The target is an esterase from Pseudomonadota: MPTTHLLYLHGFRSSPQSVKAKKMAAIVRLRHPSVRWWCPQLPPSPREALQAIMDGIAGWPREAGFESLAVVGSSLGGFYATAVAERTGCRAVLLNPAVEPARDLSGYIGEQTAWHNAGEHFFFEPRFVDELRALQAGPLKTPENYLAVIAKGDEVLDWREMTARYAGAQIRLLEGGDHALSDFDLHLPAILDFLDLAP

The starting design is a 74-residue minibinder: MIDLEKLTDEQLAKLGREFFRENGWTVTPYIDEDGELMFRLLAPKDSINYDPKNGYLDMTAEEFIDLYKDIMRN

Computed backbone of the complex, before any changes:
């Protein structure tokens, strides 16, 4: 099924200005002018974030259903991307995905600053941890819809938890790397091929 | 083979204008408040992502160089 809509979900304290998001936006707009690109700024509340995502895609023309939707998610955005894919059946690419974000972000309650704009800040509320826990998707219904790019060198999240979570999916397990996927360009051809967006 | 890292800001801005114009993009090179070369890009009118009010993509010179290399690689 050809991809007609591509959704990109950024991580915690990140934004659509991330290097990976801008790179994919440029490629889609330049090489695939008929593919709709969407990378929303996600609010800090996980419930509001997922609701905004689901509301946005519900309004799209869907002659072919969600089979032509694909989603890419990085870190916390990977948690959201999995939730979207489990609800819609779309294909998903996960980049060093968060798999236990309620545990991982519980230490971040309080004042936070956006990575890409030091003048922007928000308060990470205790209830957001509860929202993450409530949004946890169950086992993957269709593992073949998932491609997980996982770096063993990830200094923030444990790659072993990621491989366990996405067992049965296509896994591109990197012997080094880092959480940000500083080597994203090396993996981009495989990602685009999985998304049916290769040149 | 052009060595993109050796181009001056003026040369790189010219290359970006020519490259994107040939692909139907509107491109506006500019210098930001820190003195760095930037590109403001608007997708072609035939793109589903065309939005002349809110559809700009801003890139640094480094991001443009990486994109240019990827596109020219075919």
């Amino acid at each position: 099924m050809p991809t007609t809509h591509l959704l990109y979900l950024h991580g915690f304290r990140s934004s659509p200005q991330s290097v990976k998001a801008k790179k994919m936006a440029a490629i889609v707009r330049l090489r695939h002018p008929s593919v709709r690109w969407w990378c929303p700024q996600l609010p800090p509340s996980p419930r509001e974030a997922l609701q905004a995502i689901m509301d946005g895609i519900a309004g799209w023309p869907r002659e072919a259903g969600f089979e032509s939707l694909a989603v890419v998610g990085s870190s916390l955005g990977g948690f959201y991307a999995t939730a979207v894919a489990e609800r819609t059946g779309c294909r998903a690419v996960l980049l060093n995905p968060a798999v236990e974000p309620a545990r991982d972000l519980s230490g971040y309650i309080g004042e936070q600053t956006a990575w890409h704009n030091a003048g922007e800040h928000f308060f990470f509320e205790p209830r957001f941890v509860d929202e993450l826990r409530a949004l946890q998707a169950g086992p993957l219904k269709t593992p073949e819809n998932y491609l997980a790019v996982i770096a063993k060198g990830d200094e923030v999240l444990d790659w072993r938890e990621m491989t366990a979570r996405y067992a049965g999916a296509q896994i591109r397990l990197l012997e080094g790397g880092d959480h940000a996927l500083s080597d994203f360009d090396l993996h981009l051809p495989a990602i685009l091929d999985f998304l049916d967006l290769a040149p | 083979m052009i060595d993109l890292e050796k181009l001056t800001d003026e040369q790189l801005a010219k290359l970006g204008r020519e490259f994107f114009r040939e692909n139907g993009w509107t491109v506006t090179p500019y210098i930001d408040e820190d003195g760095e070369l930037m590109f403001r890009l608007l997708a072609p009118k035939d793109s589903i992502n065309y939005d002349p009010k809110n559809g700009y993509l801003d890139m640094t010179a480094e991001e443009f160089i990486d994109l240019y290399k990827d596109i020219m690689r075919n």

The site centres on a target helix that presents small or hydrophobic A25, A26, I27 and L30 among basic K22, K23, R29 and R31. It extends along the target's loop and strand from P33 to W37, and onto a neighbouring helical patch formed by D185, L188, P189 and L192.

All structures and outcomes here are computed, and none has been tested by experiment. Each variant makes one or more replacements in the binder and is compared with the current lead, initially the starting design.

Q: What does G55Q/E63L do, in a loop and the second helix?

A: It is expected to reduce affinity. In the current lead, the backbone of G55 hydrogen-bonds to target R29, and E63 forms a salt bridge with target K22. Leucine cannot keep that charge pairing, but the variant has no reliable modelled placement, and either replacement may be responsible.

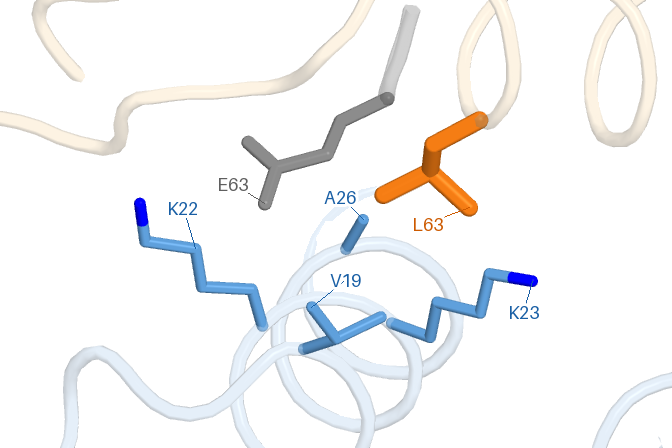
E63L near target V19, K22, K23 and A26, with the old side chain gray, the new one orange and target residues blue. The close-ups each come from a single predicted structure, whose polar contacts are dashed; the description keeps to bonds found in a majority of the models.

Q: How does Y56N/L67M fare, in the same loop and helix?

A: The modelled interface deteriorates sharply. Y56 only grazes target R29, while L67 rests against target A26. Flexible methionine may fit there less well than leucine, or the tyrosine may support the binder's loop; with no dependable complex, both remain guesses.

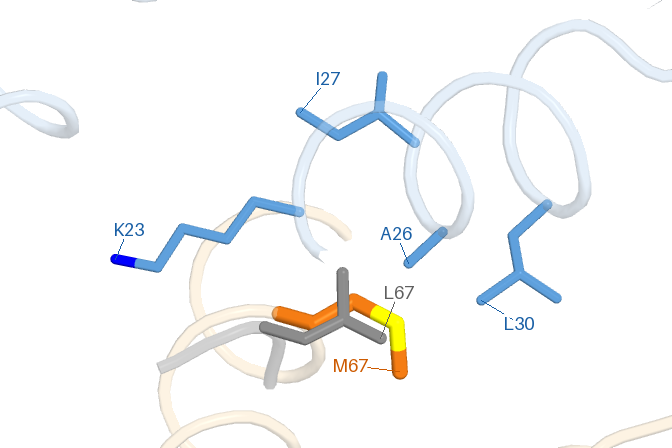
L67M beside target K23, A26, I27 and L30.

Q: What about N74H, at the binder's C-terminus?

A: The predicted effect is neutral. Asparagine brushes target R31 and P199, and histidine brushes only R31, so neither engages much. The current lead stays.

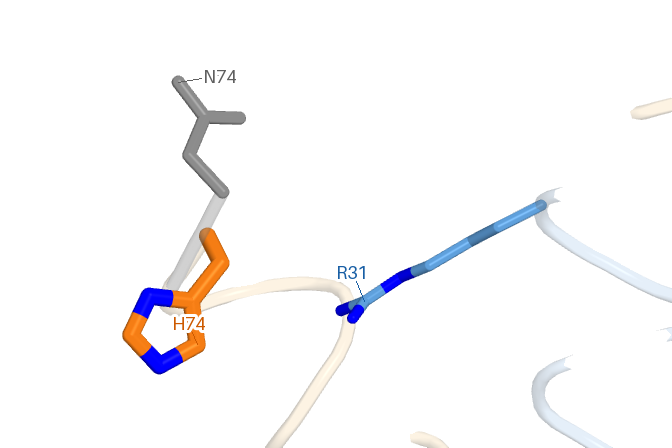
N74H beside target R31.

Q: What follows from reversing a charge with E63K?

A: The variant is predicted to bind far more weakly, and its position on the target is uncertain. Lysine puts a positive charge where glutamate pairs with target K22, probably turning attraction into repulsion.

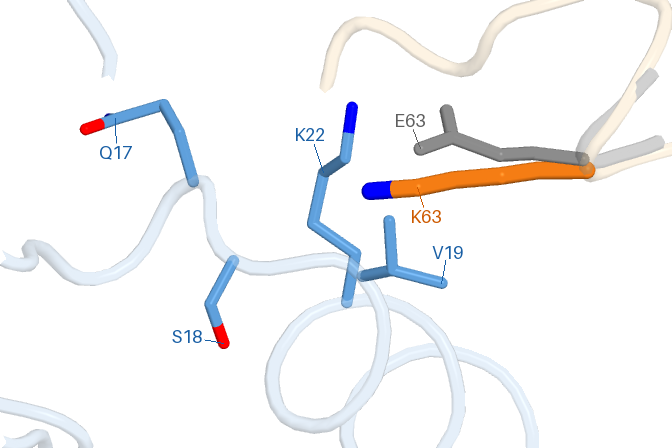
E63K overlaid on the earlier pose, near target Q17, S18, V19 and K22.

Q: And E63Y/L67M, both in the second helix?

A: This pair underperforms badly in silico, with no convincing binding mode. Tyrosine lacks the charge that complements target K22, and methionine alters the side chain lying on target A26. Their separate costs are unknown.

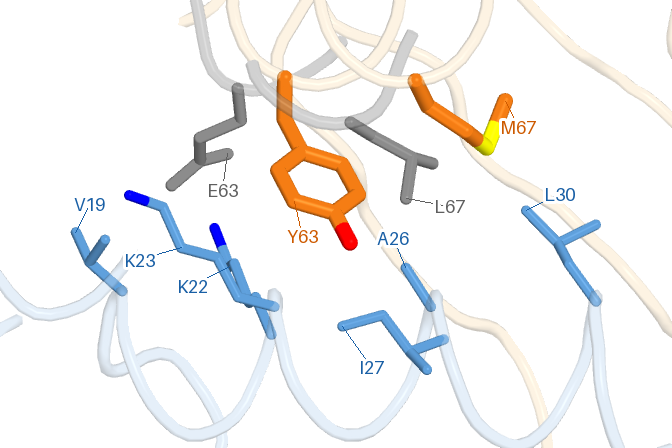
E63Y/L67M with target V19, K22, K23, A26, I27 and L30.

Q: What happens with N49H/L57Q, in a loop and the third strand?

A: The predicted effect is strongly negative. N49 hydrogen-bonds to the backbone of target V35 and W37, while L57 covers target K22, A25 and A26. Histidine may miss that bonding geometry, and polar glutamine may suit the alanines poorly, though no trustworthy structure shows either.

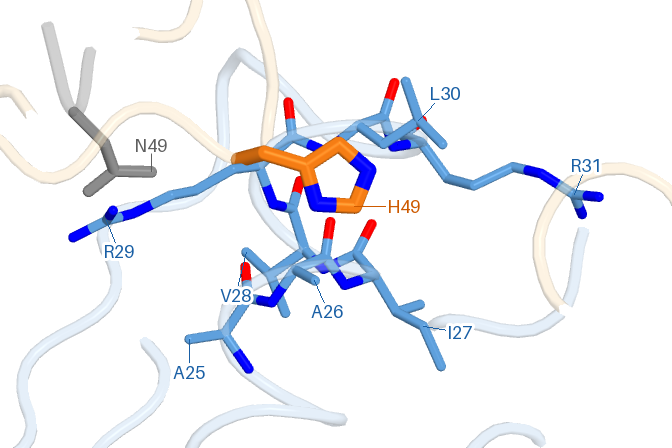
N49H overlaid on the earlier pose, with target A25 through R31.

Q: How does L57H/E63A compare?

A: It is expected to reduce affinity greatly, and the binder cannot be placed with confidence. A polar ring replaces the leucine on target A25 and A26, and alanine removes the charge facing target K22. Either could account for the drop.

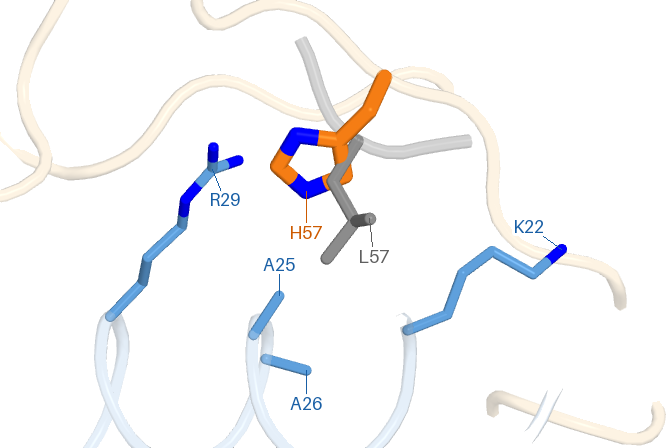
L57H overlaid on the earlier pose, near target K22, A25, A26 and R29.

Q: What comes of M59F/N74H, in the third strand and at the terminus?

A: The modelled interface improves greatly, and this becomes the current lead. M59 only skims target K22 and A26, whereas F59 lies against K22, plausibly along its hydrocarbon stem. H74 now meets target P189, although binder I48 loses its contact with target V35 and its backbone hydrogen bond to P33. Since N74H alone changes little, M59F probably drives the gain, possibly with help from histidine.

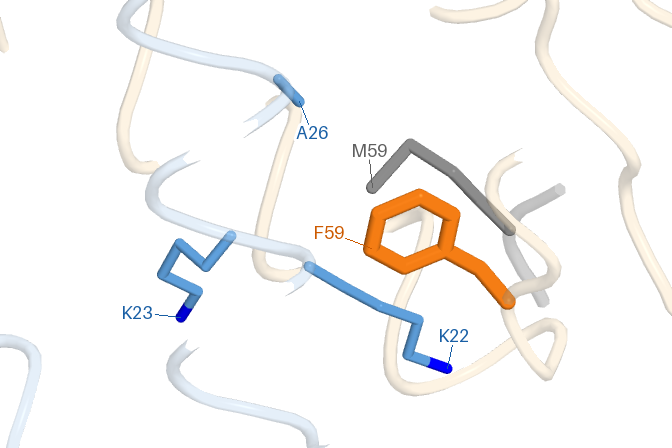
M59F beside target K22, K23 and A26.

Q: What does shortening a strand side chain with L57V do?

A: Binding is predicted to be much weaker. Leucine covers target A25 and A26, but valine touches K22 instead. Despite some new contacts elsewhere, binder N23 also leaves target L30, and binder N49 leaves target R29. Hydrophobicity alone seems insufficient: small alanines may require leucine's reach.

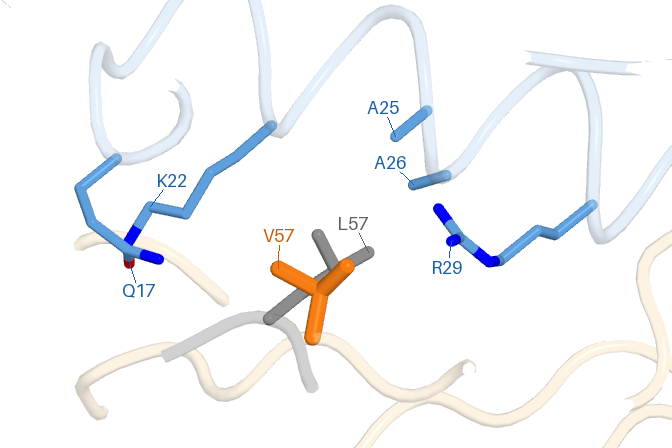
L57V among target Q17, K22, A25, A26 and R29.

Q: And placing charges on that strand with L57R/F59D?

A: The variant underperforms by a wide margin in silico and finds no reliable orientation. It gives up the nonpolar side chains on target A25, A26 and K22. Aspartate could in principle pair with that lysine, but nothing suggests it compensates here.

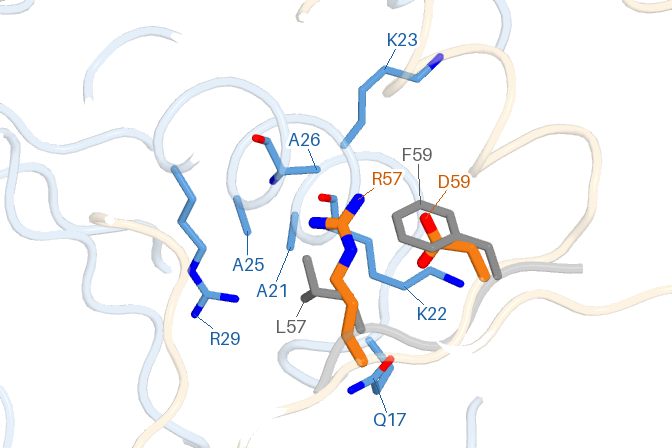
L57R/F59D overlaid on the earlier pose, near target K22, A25, A26 and R29.

Q: What is the effect of I48P, in a loop?

A: The modelled interface deteriorates severely. Isoleucine contacts target S34 and R36; proline sits by R36 and W38, and the binder shifts. Its N49 trades a hydrogen bond to the backbone of target V35 for one to C39, suggesting that rigid proline moves the loop out of register.

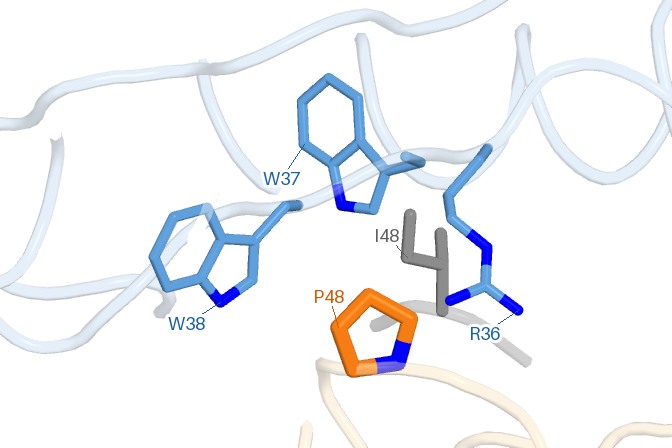
I48P near target R36, W37 and W38, with the old binder overlaid on the new pose.

Q: How does E5D fare, near the N-terminus?

A: It outperforms the current lead in silico and is carried forward. Neither residue touches the target consistently. Elsewhere, binder I48 regains target V35 and binder E63 reaches target V19, but the contacts do not explain how this replacement acts.

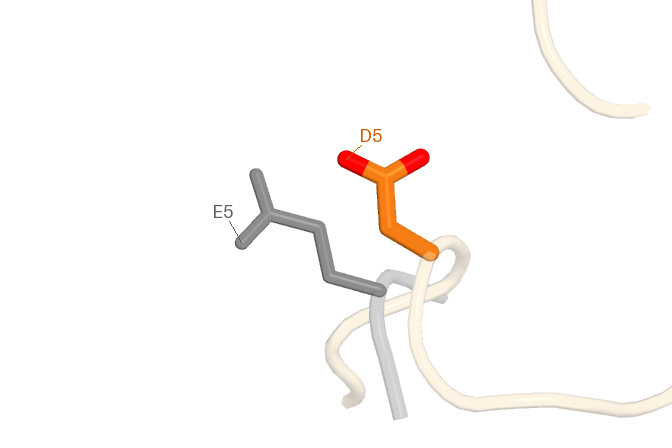
E5D, with no target residue close enough to draw.

Q: What does I48P do with D5 in place?

A: It is expected to reduce affinity sharply. Here I48 lies along target S34, V35 and R36 and shares a backbone hydrogen bond with P33. Proline, which has no amide hydrogen to donate, lacks that bond and again contacts target R36 and W38. Binder E63 also loses target V19.

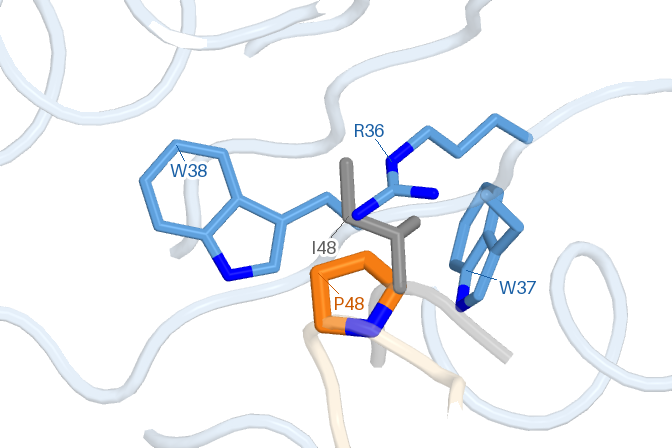
I48P beside target R36, W37 and W38, with the old binder superimposed on the new pose.

Q: What about G55S/D70E, in a loop and the second helix?

A: The predicted effect is large and negative. S55 keeps the backbone hydrogen bond to target R29. E70 reaches target L188 but loses aspartate's salt bridge to K23, while staying near negatively charged D185. Uncompensated repulsion is a plausible cause, as is the loss of glycine's flexibility.

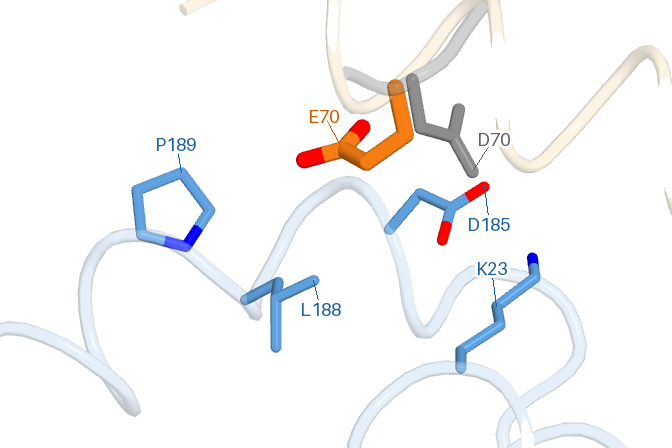
D70E among target K23, D185, L188 and P189.

Q: What happens when D70A removes that charge?

A: The variant is predicted to bind more tightly and becomes the current lead. Alanine gives up the salt bridge to target K23 but still touches target D185, now without a like charge. Relieving the repulsion apparently outweighs losing the bridge.

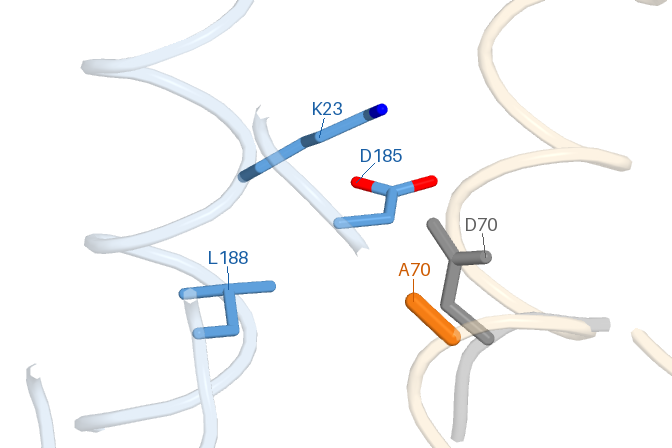
D70A beside target K23, D185 and L188.

Q: How does N23I/W25I do, in the first helix and the following loop?

A: It underperforms in silico. I23 keeps the contact with target L30, while I25 holds R29 and L30 but lacks tryptophan's reach to A26. Among other rearrangements, binder L67 and I71 lose target I27. The broad ring may matter, although neither replacement is tested alone.

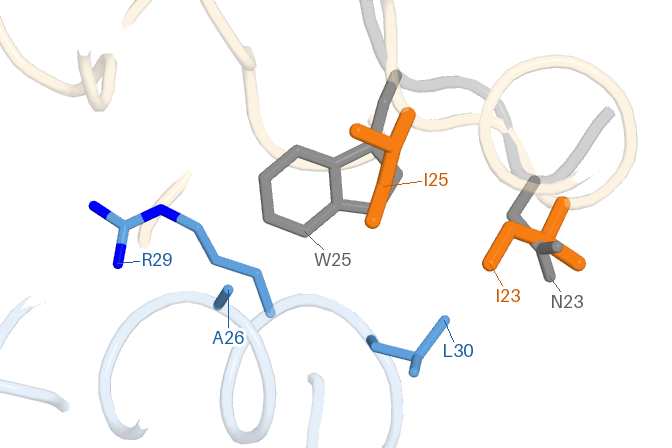
N23I/W25I with target A26, R29 and L30.

Q: What results from D46S/A70F, in a loop and the second helix?

A: The pair is expected to enhance affinity and is kept. Where alanine touches only target D185, F70 also meets I27, L188, P189 and L192, a nonpolar patch suited to an aromatic ring. D46 has no stable contact, and S46 merely brushes target P33. The contacts point toward phenylalanine, but its share cannot be separated from serine's.

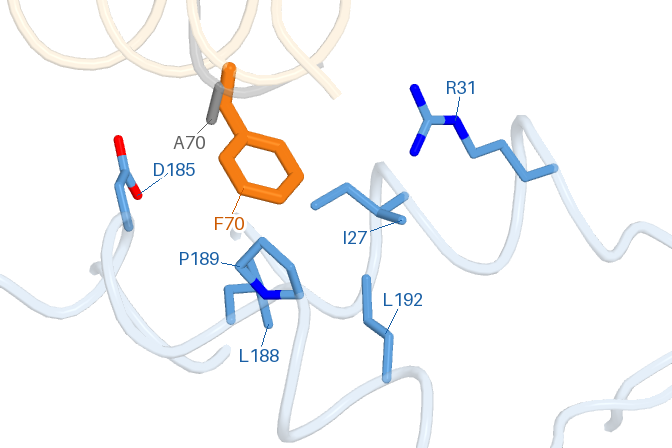
A70F among target I27, R31, D185, L188, P189 and L192.

The best design overall carries E5D/D46S/M59F/D70F/N74H. It far outperforms the start in silico, with a confidently modelled interface: MIDLDKLTDEQLAKLGREFFRENGWTVTPYIDEDGELMFRLLAPKSSINYDPKNGYLDFTAEEFIDLYKFIMRH

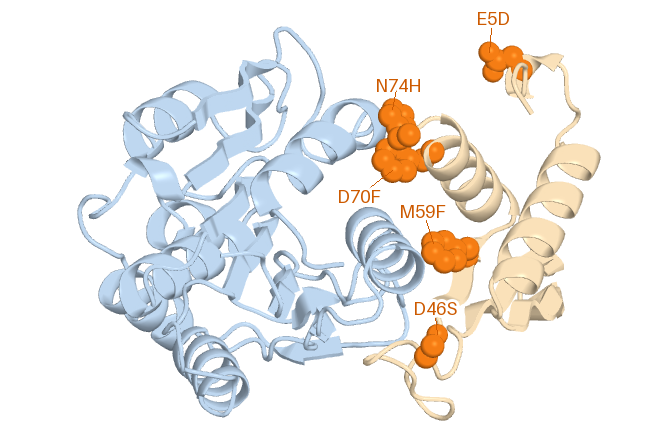
The final complex, with the target pale blue, the binder pale orange and side chains that differ from the start as orange spheres.

For this target, the predictions favor nonpolar cover along the site's central helix: binder L57 on target A25 and A26, binder L67 on A26 and I27, and binder F19, W25 and I71 around L30. Target K22 is best served by both an aromatic ring at binder position 59 and a glutamate at 63. In the binder's loop, I48 and N49 supply packing and hydrogen bonds to the target backbone between P33 and W37. Binder position 70 does best uncharged, with phenylalanine in the best design reaching the patch around target L188.

The predictions argue against proline at binder position 48, a shorter side chain at 57, a positive charge at 63 and an acid at 70, next to target D185. Polar residues at binder position 57 and neutral ones at 63 also look unfavorable, though that evidence comes only from paired replacements.